This page follows a minibinder of 88 residues against a glutaredoxin from Mycoplasmatota, a member of a family of small redox proteins. Everything here, the structures as well as the binding outcomes, is computed by a model rather than measured, and real binding may differ.

Target sequence: MSKLYMLTKPNCPNCSKLKLYLKTALHDQYKDDITIIDKEENYDLFFKMVKQHMVLALPVLIKDDDVLIDVSPQKVKAFLEKYTKKANE

Starting design: GAKEIKKEMKALLKVLEKSKDKSIQKIYKKLKKVYKKILKDPKLTKDELAKKVYDGFLDNSREDVLKLPKSKQKKLLMKLMKAVKKDD

A model of the two together, with the target as the first chain:
Amino acid sequence: MSKLYMLTKPNCPNCSKLKLYLKTALHDQYKDDITIIDKEENYDLFFKMVKQHMVLALPVLIKDDDVLIDVSPQKVKAFLEKYTKKANE
Amino acid sequence: GAKEIKKEMKALLKVLEKSKDKSIQKIYKKLKKVYKKILKDPKLTKDELAKKVYDGFLDNSREDVLKLPKSKQKKLLMKLMKAVKKDD
Repeated sequence: MSKLYMLTKPNCPNCSKLKLYLKTALHDQYKDDITIIDKEENYDLFFKMVKQHMVLALPVLIKDDDVLIDVSPQKVKAFLEKYTKKANE
Repeated sequence: GAKEIKKEMKALLKVLEKSKDKSIQKIYKKLKKVYKKILKDPKLTKDELAKKVYDGFLDNSREDVLKLPKSKQKKLLMKLMKAVKKDD
């Protein structure tokens, strides 16, 4: 039961763009599936994740060893569909 | 401390400068400007310096990083982490 993480920081236009995309275009349907780790809110955990997953850019989505650095809308949607598997049953 | 972080910043810039990779050269040109300014500021604590090093890399390198193979991304992160992670 691993978590899907989003790493962010303040004053990050691309972080804001991703959050807006998730809220608007994806209708917040993944709100409870994503654990947001913000650099300024939890520096120790943020930095641990950066080291563990070799994070070079923000924002980033992380599931286990899979790291999505290119957070274009299509790739974000595909990443979330792959790892959250909304049950229809 | 701060001296060690600055030493590793210079080492990172040297590695980037020597690379024949076109995307790494774009990263180098952006980071050179930012890091030289940071290196000249004698008033930064080690914590402030580490934060500026990482933020400077993240804010200036994202598009070019997306073009790199993952092995090269890992090498850059290892060099960056060496500069940033000083827990003494």

The starting design sits on the target mostly through its third and fourth helices. Helix 3 carries a charged and aromatic stretch. Asp55 pairs with the target's Lys39, Asp59 pairs with the target's Lys9, and Lys51 pairs with the target's Glu40 while crowding Lys39, which has the same charge. Tyr54 lies on the target's Phe46 and Val50. Further along, Phe57, Leu58, Arg62, Val65 and Leu66 cover the target's loop from Leu56 to Leu58 and reach Ile69 and Asp70. Helix 4 adds Lys74, Leu77, Met81 and Val84 against the target's Met54, Leu56, Val50 and Phe47. This design is the first current lead, and each round edits whichever design leads at the time.

Round 1 makes two edits, Y54K and R62L. Tyr54 packs against the target's Phe46 and Val50 and hydrogen-bonds to the backbone of Val55. Arg62 rests on the target's Ala57 and hydrogen-bonds to the backbone of Leu58. The binder carrying both edits is predicted to underperform the current lead, so the starting design stays. The model doesn't settle on a trustworthy pose, so there are no new contacts to read. A likely reason is that lysine has no aromatic ring and leucine can't hydrogen-bond through its side chain.

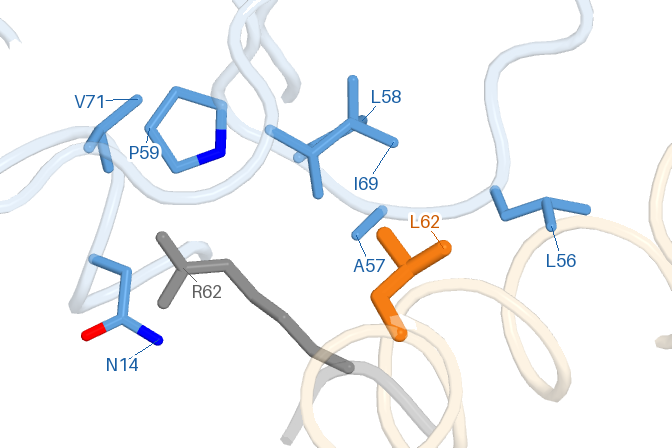
Close-up of R62L near the target's Ala57, Leu58 and Ile69, with the old side chain in gray, the new one in orange and the target's residues in blue. Only one of the repeated predictions is pictured each time, with dashes for its possible hydrogen bonds; the text counts only contacts that most of the models share.

Round 2 is a single edit, D55N. Asp55 holds a salt bridge with the target's Lys39. The complex between the target and the D55N variant is predicted to bind less tightly than the current lead, and the edit is dropped. No reliable pose comes back. Asparagine is about the same size but uncharged, so the lost salt bridge probably matters.

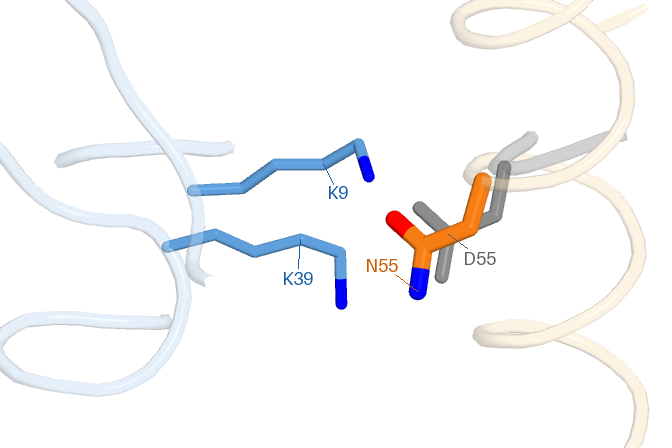
Close-up of D55N with the target's Lys9 and Lys39.

Round 3 pairs D59H with L66F. Asp59 forms a salt bridge with the target's Lys9, and Leu66 packs on the target's Ile69 and Asp70. If both edits are applied to the binder, binding is predicted to go down, and the lead is unchanged. The new side chains can't be placed with confidence. Histidine is mostly neutral at ordinary pH, so it is likely a poor replacement for an acid facing a lysine, though the round can't separate that from the bulkier Phe66.

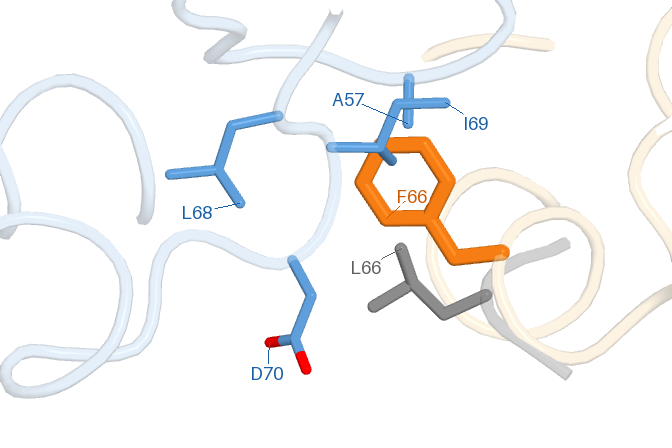
Close-up of L66F with the target's Ala57, Leu68, Ile69 and Asp70.

Round 4 brings D55N back, this time together with K51D. In the lead, Lys51 pairs with the target's Glu40 but sits close to Lys39, while Asp55 pairs with that same Lys39. For the variant with both edits, we'd expect binding to be stronger than the current lead's, and it becomes the new lead. Asp51 now forms the salt bridge with the target's Lys39, at the price of sitting near Glu40, and Asn55 packs on the target's Lys9. Elsewhere, Lys86 gains a hydrogen bond to the target's Tyr43 and packs on Tyr43 and Phe47, while Tyr54 gives up Val50 and its bond to the Val55 backbone, and Val84 leaves Phe47. Since D55N alone is predicted to hurt, the gain seems to depend on an acid at 51 taking over Lys39.

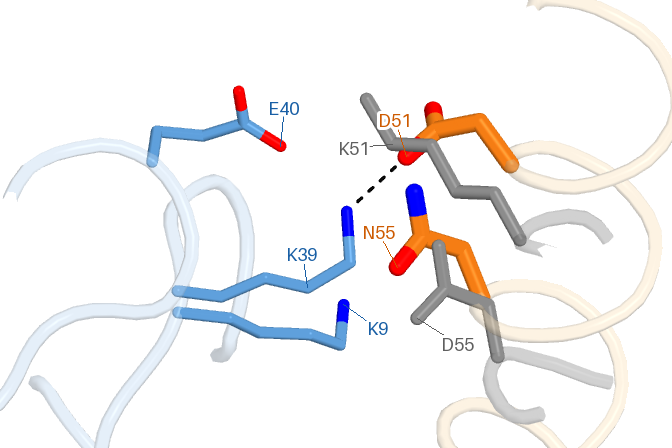
Close-up of K51D and D55N with the target's Lys9, Lys39 and Glu40.

Round 5 edits the new lead with K74H and K86A. Lys74 packs on the target's Met54. Lys86 hydrogen-bonds to the target's Tyr43, packs on Tyr43 and Phe47, and also makes a hydrogen bond from its backbone to the target's Lys51. The double variant is thought to leave this binder far less able to bind the target, and it isn't kept. Its pose is too uncertain to interpret. Alanine is too short to replace the long side chain at 86, which may be part of the loss.

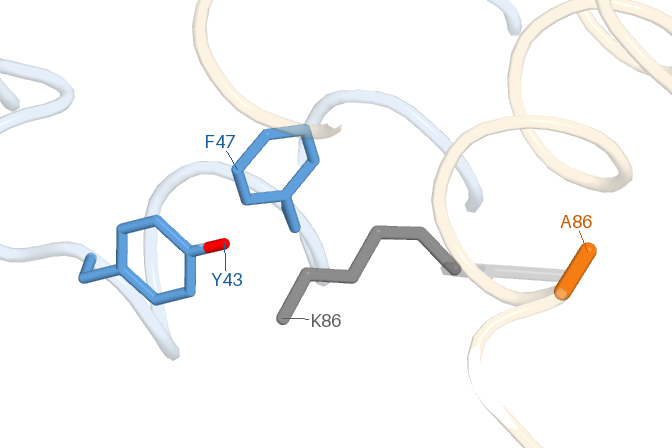
Close-up of K86A with the target's Tyr43 and Phe47.

Round 6 combines D51K with K74H. Asp51 holds the salt bridge with the target's Lys39, and Lys74 packs on Met54. The binder carrying these edits is predicted to underperform the current lead by a wide margin, so the lead stands. Nothing dependable can be said about the new contacts. D51K puts a positive charge back beside the target's Lys39, now with no acid at 55 to offset it, which is a plausible cause.

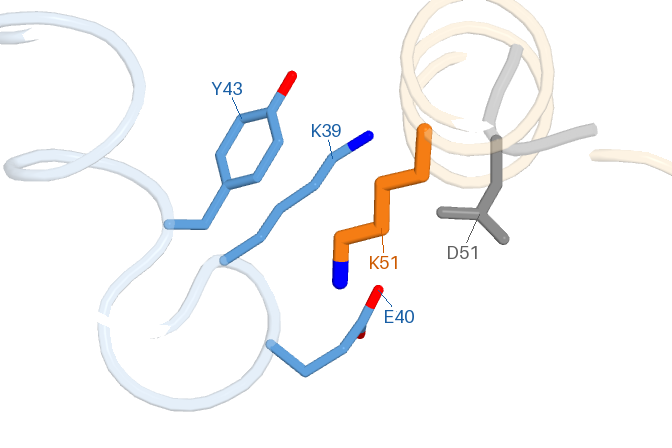
Close-up of D51K with the target's Lys39, Glu40 and Tyr43.

Round 7 is N60S alone. Asn60 is on helix 3 but has no steady contact with the target. The complex between the target and the N60S variant is predicted to bind far less tightly than the current lead, and the edit is discarded. The predicted pose is unreliable, and the lead's contacts don't explain so large a drop.

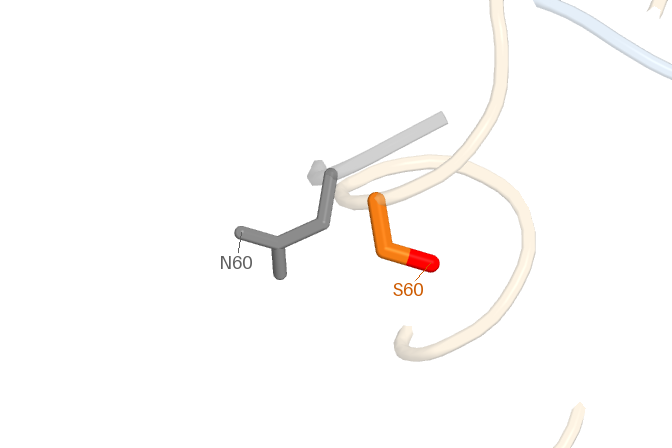
Close-up of N60S, with no target residue close enough to be drawn.

Round 8 changes two neighbors, Y54A and N55W. Tyr54 now packs on the target's Lys39, Phe46 and Phe47, and Asn55 packs on Lys9. If the two edits are applied, binding is predicted to go down sharply, and the lead holds. No firm pose emerges. Alanine removes the whole ring that faces the target's two phenylalanines, a likely contributor, but the bulk of Trp55 could also be to blame.

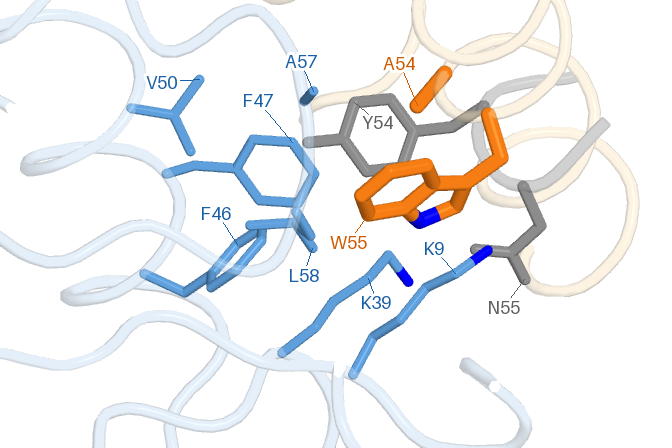
Close-up of Y54A and N55W with the target's Lys9, Lys39, Phe46 and Phe47.

Round 9 is F57M. Phe57 packs on the target's Leu56. For the F57M variant, we'd expect binding to be far weaker than the current lead's, and it goes no further. The model is unsure how the variant docks. Methionine is greasy too, so the aromatic ring itself may be what this spot needs.

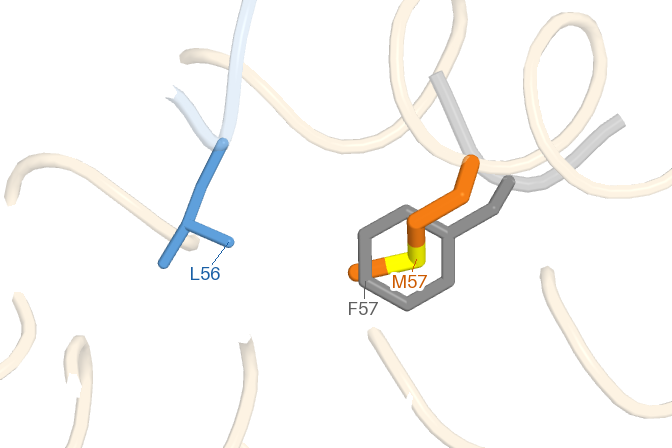
Close-up of F57M with the target's Leu56.

Round 10 joins L58Y with R62L. The binder's Leu58 packs on the target's Lys9 and Leu58. Arg62 packs on the target's Asn14 and Ala57 and hydrogen-bonds to the backbone of Leu58, Pro59 and Ile69. The double variant is thought to leave this binder far less able to bind the target, and the lead doesn't move. Its contacts can't be read with confidence. As in round 1, R62L removes a side chain that hydrogen-bonds to the target's backbone, which probably costs something, but L58Y shares the blame.

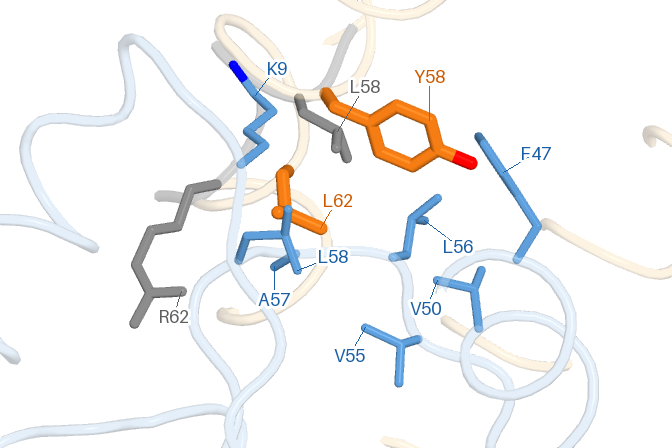
Close-up of L58Y and R62L with the target's Lys9, Leu56, Ala57 and Leu58.

Round 11 tries L77E and K86D. Leu77 packs on the target's Val50, Met54 and Leu56, and Lys86 makes the Tyr43, Phe47 and Lys51 contacts described in round 5. The binder with both edits is predicted to underperform the current lead badly, and it is set aside. The modelled complex is not reliable enough to describe. L77E places a charge among greasy target side chains, a probable source of trouble.

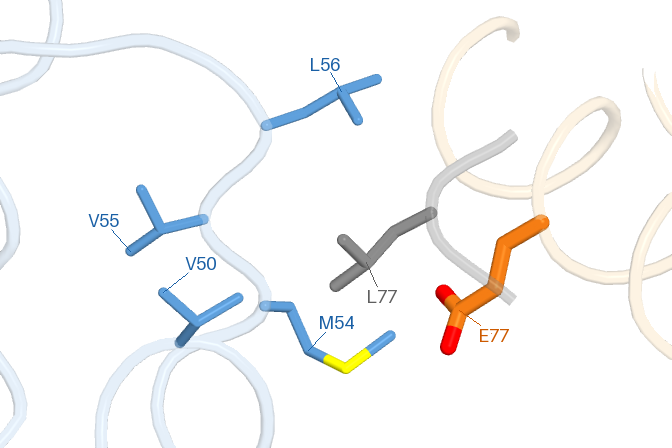
Close-up of L77E with the target's Val50, Met54, Val55 and Leu56.

Round 12 returns to position 58 with L58F alone. The leucine there packs on the target's Lys9 and Leu58. The complex between the target and the L58F variant is predicted to bind much less tightly than the current lead, so leucine stays. Again the pose is doubtful. Phenylalanine is just as greasy but larger, so the likely problem is size.

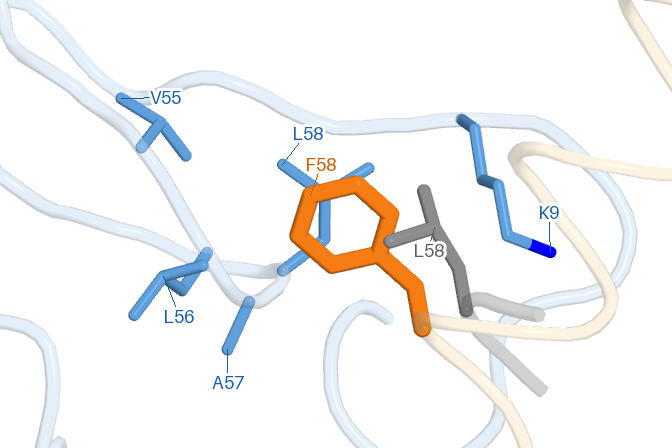
Close-up of L58F with the target's Lys9, Leu56, Ala57 and Leu58.

Round 13 combines Y54F with L76Y. Tyr54 packs on the target's Lys39, Phe46 and Phe47, and Leu76 packs on Leu56. If these edits are applied to the binder, binding is predicted to go down by a lot, and neither is carried forward. The model gives no clear picture of the result. Y54F keeps the ring, so the larger, more polar Tyr76 may be the greater problem, but the round doesn't separate them.

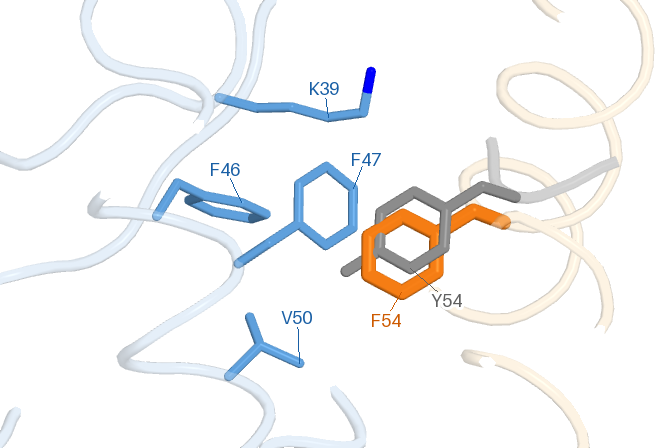
Close-up of Y54F with the target's Lys39, Phe46, Phe47 and Val50.

Round 14 is K20G, in a loop of the binder with no steady target contact. For the K20G variant, we'd expect binding to be much stronger than the current lead's, and it takes over as lead. Gly20 doesn't touch the target either. Elsewhere, Ser61 gains a hydrogen bond to the backbone of the target's Leu56, Gln73 packs on Leu56, and Glu63 comes near Asp70, which has the same charge. Lys86 loses its hydrogen bond to Tyr43. These modest shifts don't account for the size of the gain. Glycine is the most flexible residue, so an effect on the binder's own fold is possible, but that is a guess.

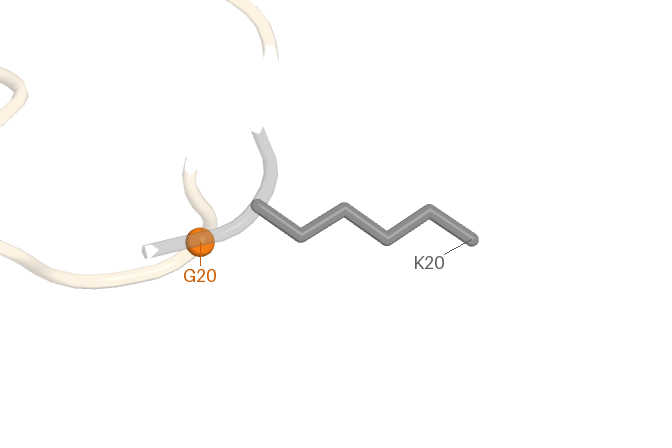
Close-up of K20G, with no target residue close enough to be drawn.

Round 15 makes R62F and K86E on this lead. Arg62 now has only a light touch on the target's Asn14 and Ala57. Lys86 packs on Tyr43 and Phe47, forms a salt bridge with Asp44, and keeps its backbone bond to Lys51. The double variant is thought to leave this binder far less able to bind the target, and the lead is unchanged. No contacts can be assigned with confidence. K86E sets an acid near the target's Asp44, so repulsion is a reasonable suspect.

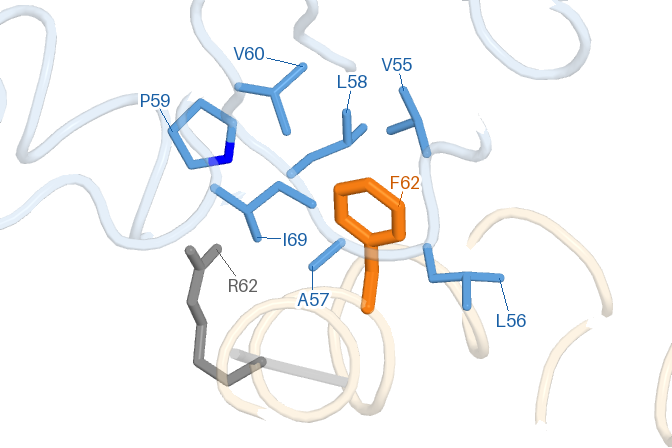
Close-up of R62F with the target's Leu56, Ala57, Leu58 and Ile69.

Round 16 edits helix 4 twice, with K74E and M81L. Lys74 packs on the target's Met54, and Met81 packs on Phe47, Val50 and Lys51. The binder carrying both is predicted to outperform the current lead, and it becomes the new one. Glu74 still packs on Met54, and Leu81 keeps Phe47 and Lys51 but not Val50, which Leu77 now covers. Arg62 packs on Asn14, and Lys70 hydrogen-bonds to the backbone of Met54. The contacts of Ser61 and Gln73 from round 14 are gone, as is the clash of charge at Glu63. Leucine keeps position 81 greasy, which fits, but the two edits' shares can't be told apart.

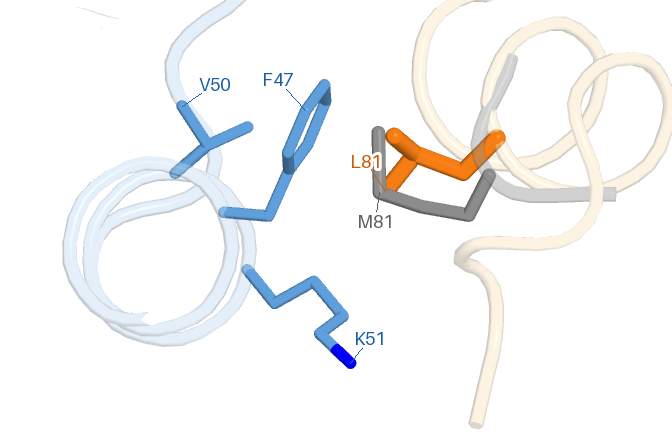
Close-up of M81L with the target's Phe47, Val50 and Lys51.

Round 17 tries L39I on helix 2 and K82R on helix 4, neither of which has steady contact with the target. The complex with this variant is predicted to bind far less tightly than the current lead, and the edits are dropped. The pose isn't trustworthy, and the contacts offer no explanation for the loss, even though both swaps are chemically mild.

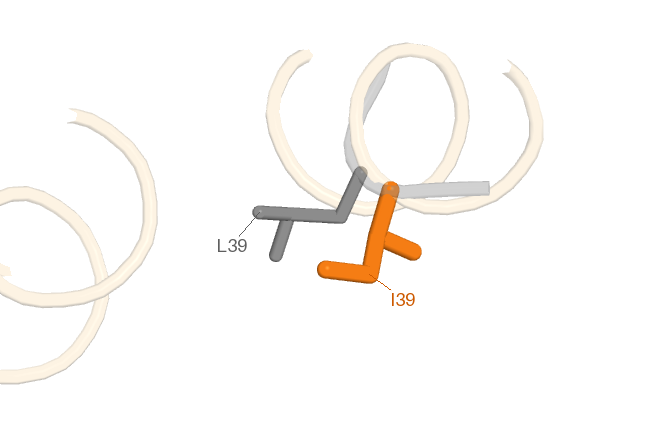
Close-up of L39I, with no target residue close enough to be drawn.

Round 18 pairs D47K with A50G, both on helix 3 and both without steady target contact. If they are applied to the binder, binding is predicted to go down steeply, and the lead remains. The model can't place the variant securely. D47K reverses a charge, which may matter, but the contacts don't show how.

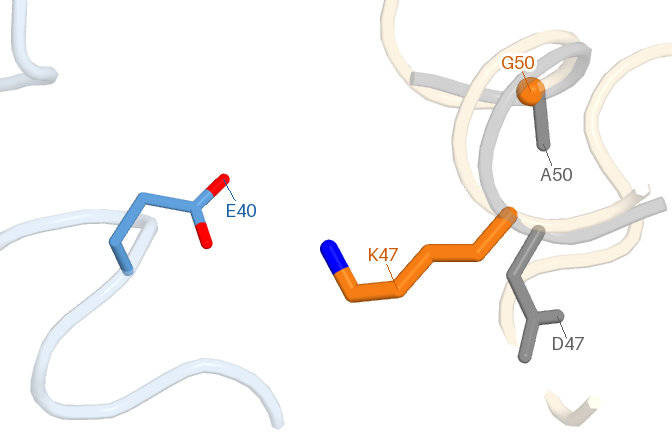
Close-up of D47K and A50G with the target's Glu40.

Round 19 keeps A50G but pairs it with A83V on helix 4. Neither alanine steadily touches the target. For this variant, we'd expect binding to be about on par with the current lead's, so the lead isn't replaced. Neither new residue gains a target contact, which fits the flat result. It also suggests that D47K did more of the harm in round 18, unless A83V is masking a cost from A50G.

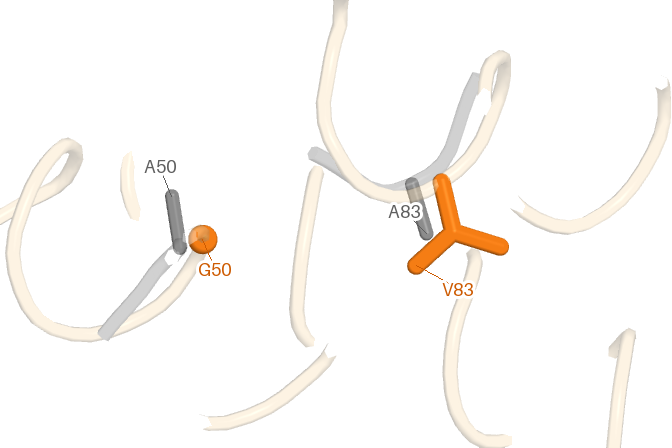
Close-up of A50G and A83V, with no target residue close enough to be drawn.

The best design is therefore the lead from round 16, which carries K20G, K51D, D55N, K74E and M81L. It is predicted to bind far better than the starting design, with a confidently modelled interface.

Final design: GAKEIKKEMKALLKVLEKSGDKSIQKIYKKLKKVYKKILKDPKLTKDELADKVYNGFLDNSREDVLKLPKSKQEKLLMKLLKAVKKDD

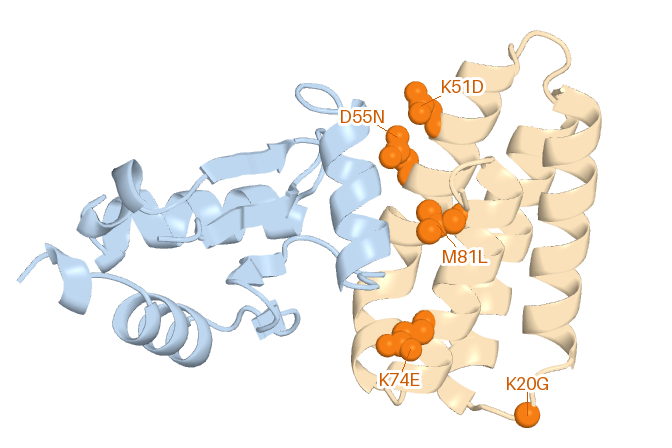
The whole final complex, with the target in pale blue, the binder in pale orange and the side chains that differ from the start as orange spheres.

Overall, the predictions favor a binder that matches the target's charges at one end of helix 3 and covers its greasy loop further along. Near the target's Lys39 and Lys9, they favor acids at 51 and 59, and asparagine at 55 only once Asp51 is present. The evidence at 59 comes from a paired round. Facing the target's Phe46 and Phe47, Tyr54 is the safe choice, since lysine, alanine and phenylalanine all appear in losing pairs. Against the target's Leu56 to Leu58 loop, Phe57 and Leu58 have the clearest support, because F57M and L58F each fail alone. Arg62 is best kept as a long side chain that can hydrogen-bond to the target's backbone, as leucine and phenylalanine lose there, though always alongside another edit.

On helix 4, the predictions favor greasy residues at 77 and 81, where the target offers Val50, Met54 and Phe47. Position 74 accepts glutamate in one winning pair, while histidine appears only in losing ones. Lys86 suits the patch around the target's Tyr43, Asp44 and Phe47, and alanine, aspartate and glutamate there all come in losing pairs. The things to avoid are positive charge beside Lys39, acids near Asp44, and extra bulk at position 58. Residues away from the interface deserve care too. K20G is predicted to help greatly and N60S to hurt greatly, and the contacts explain neither.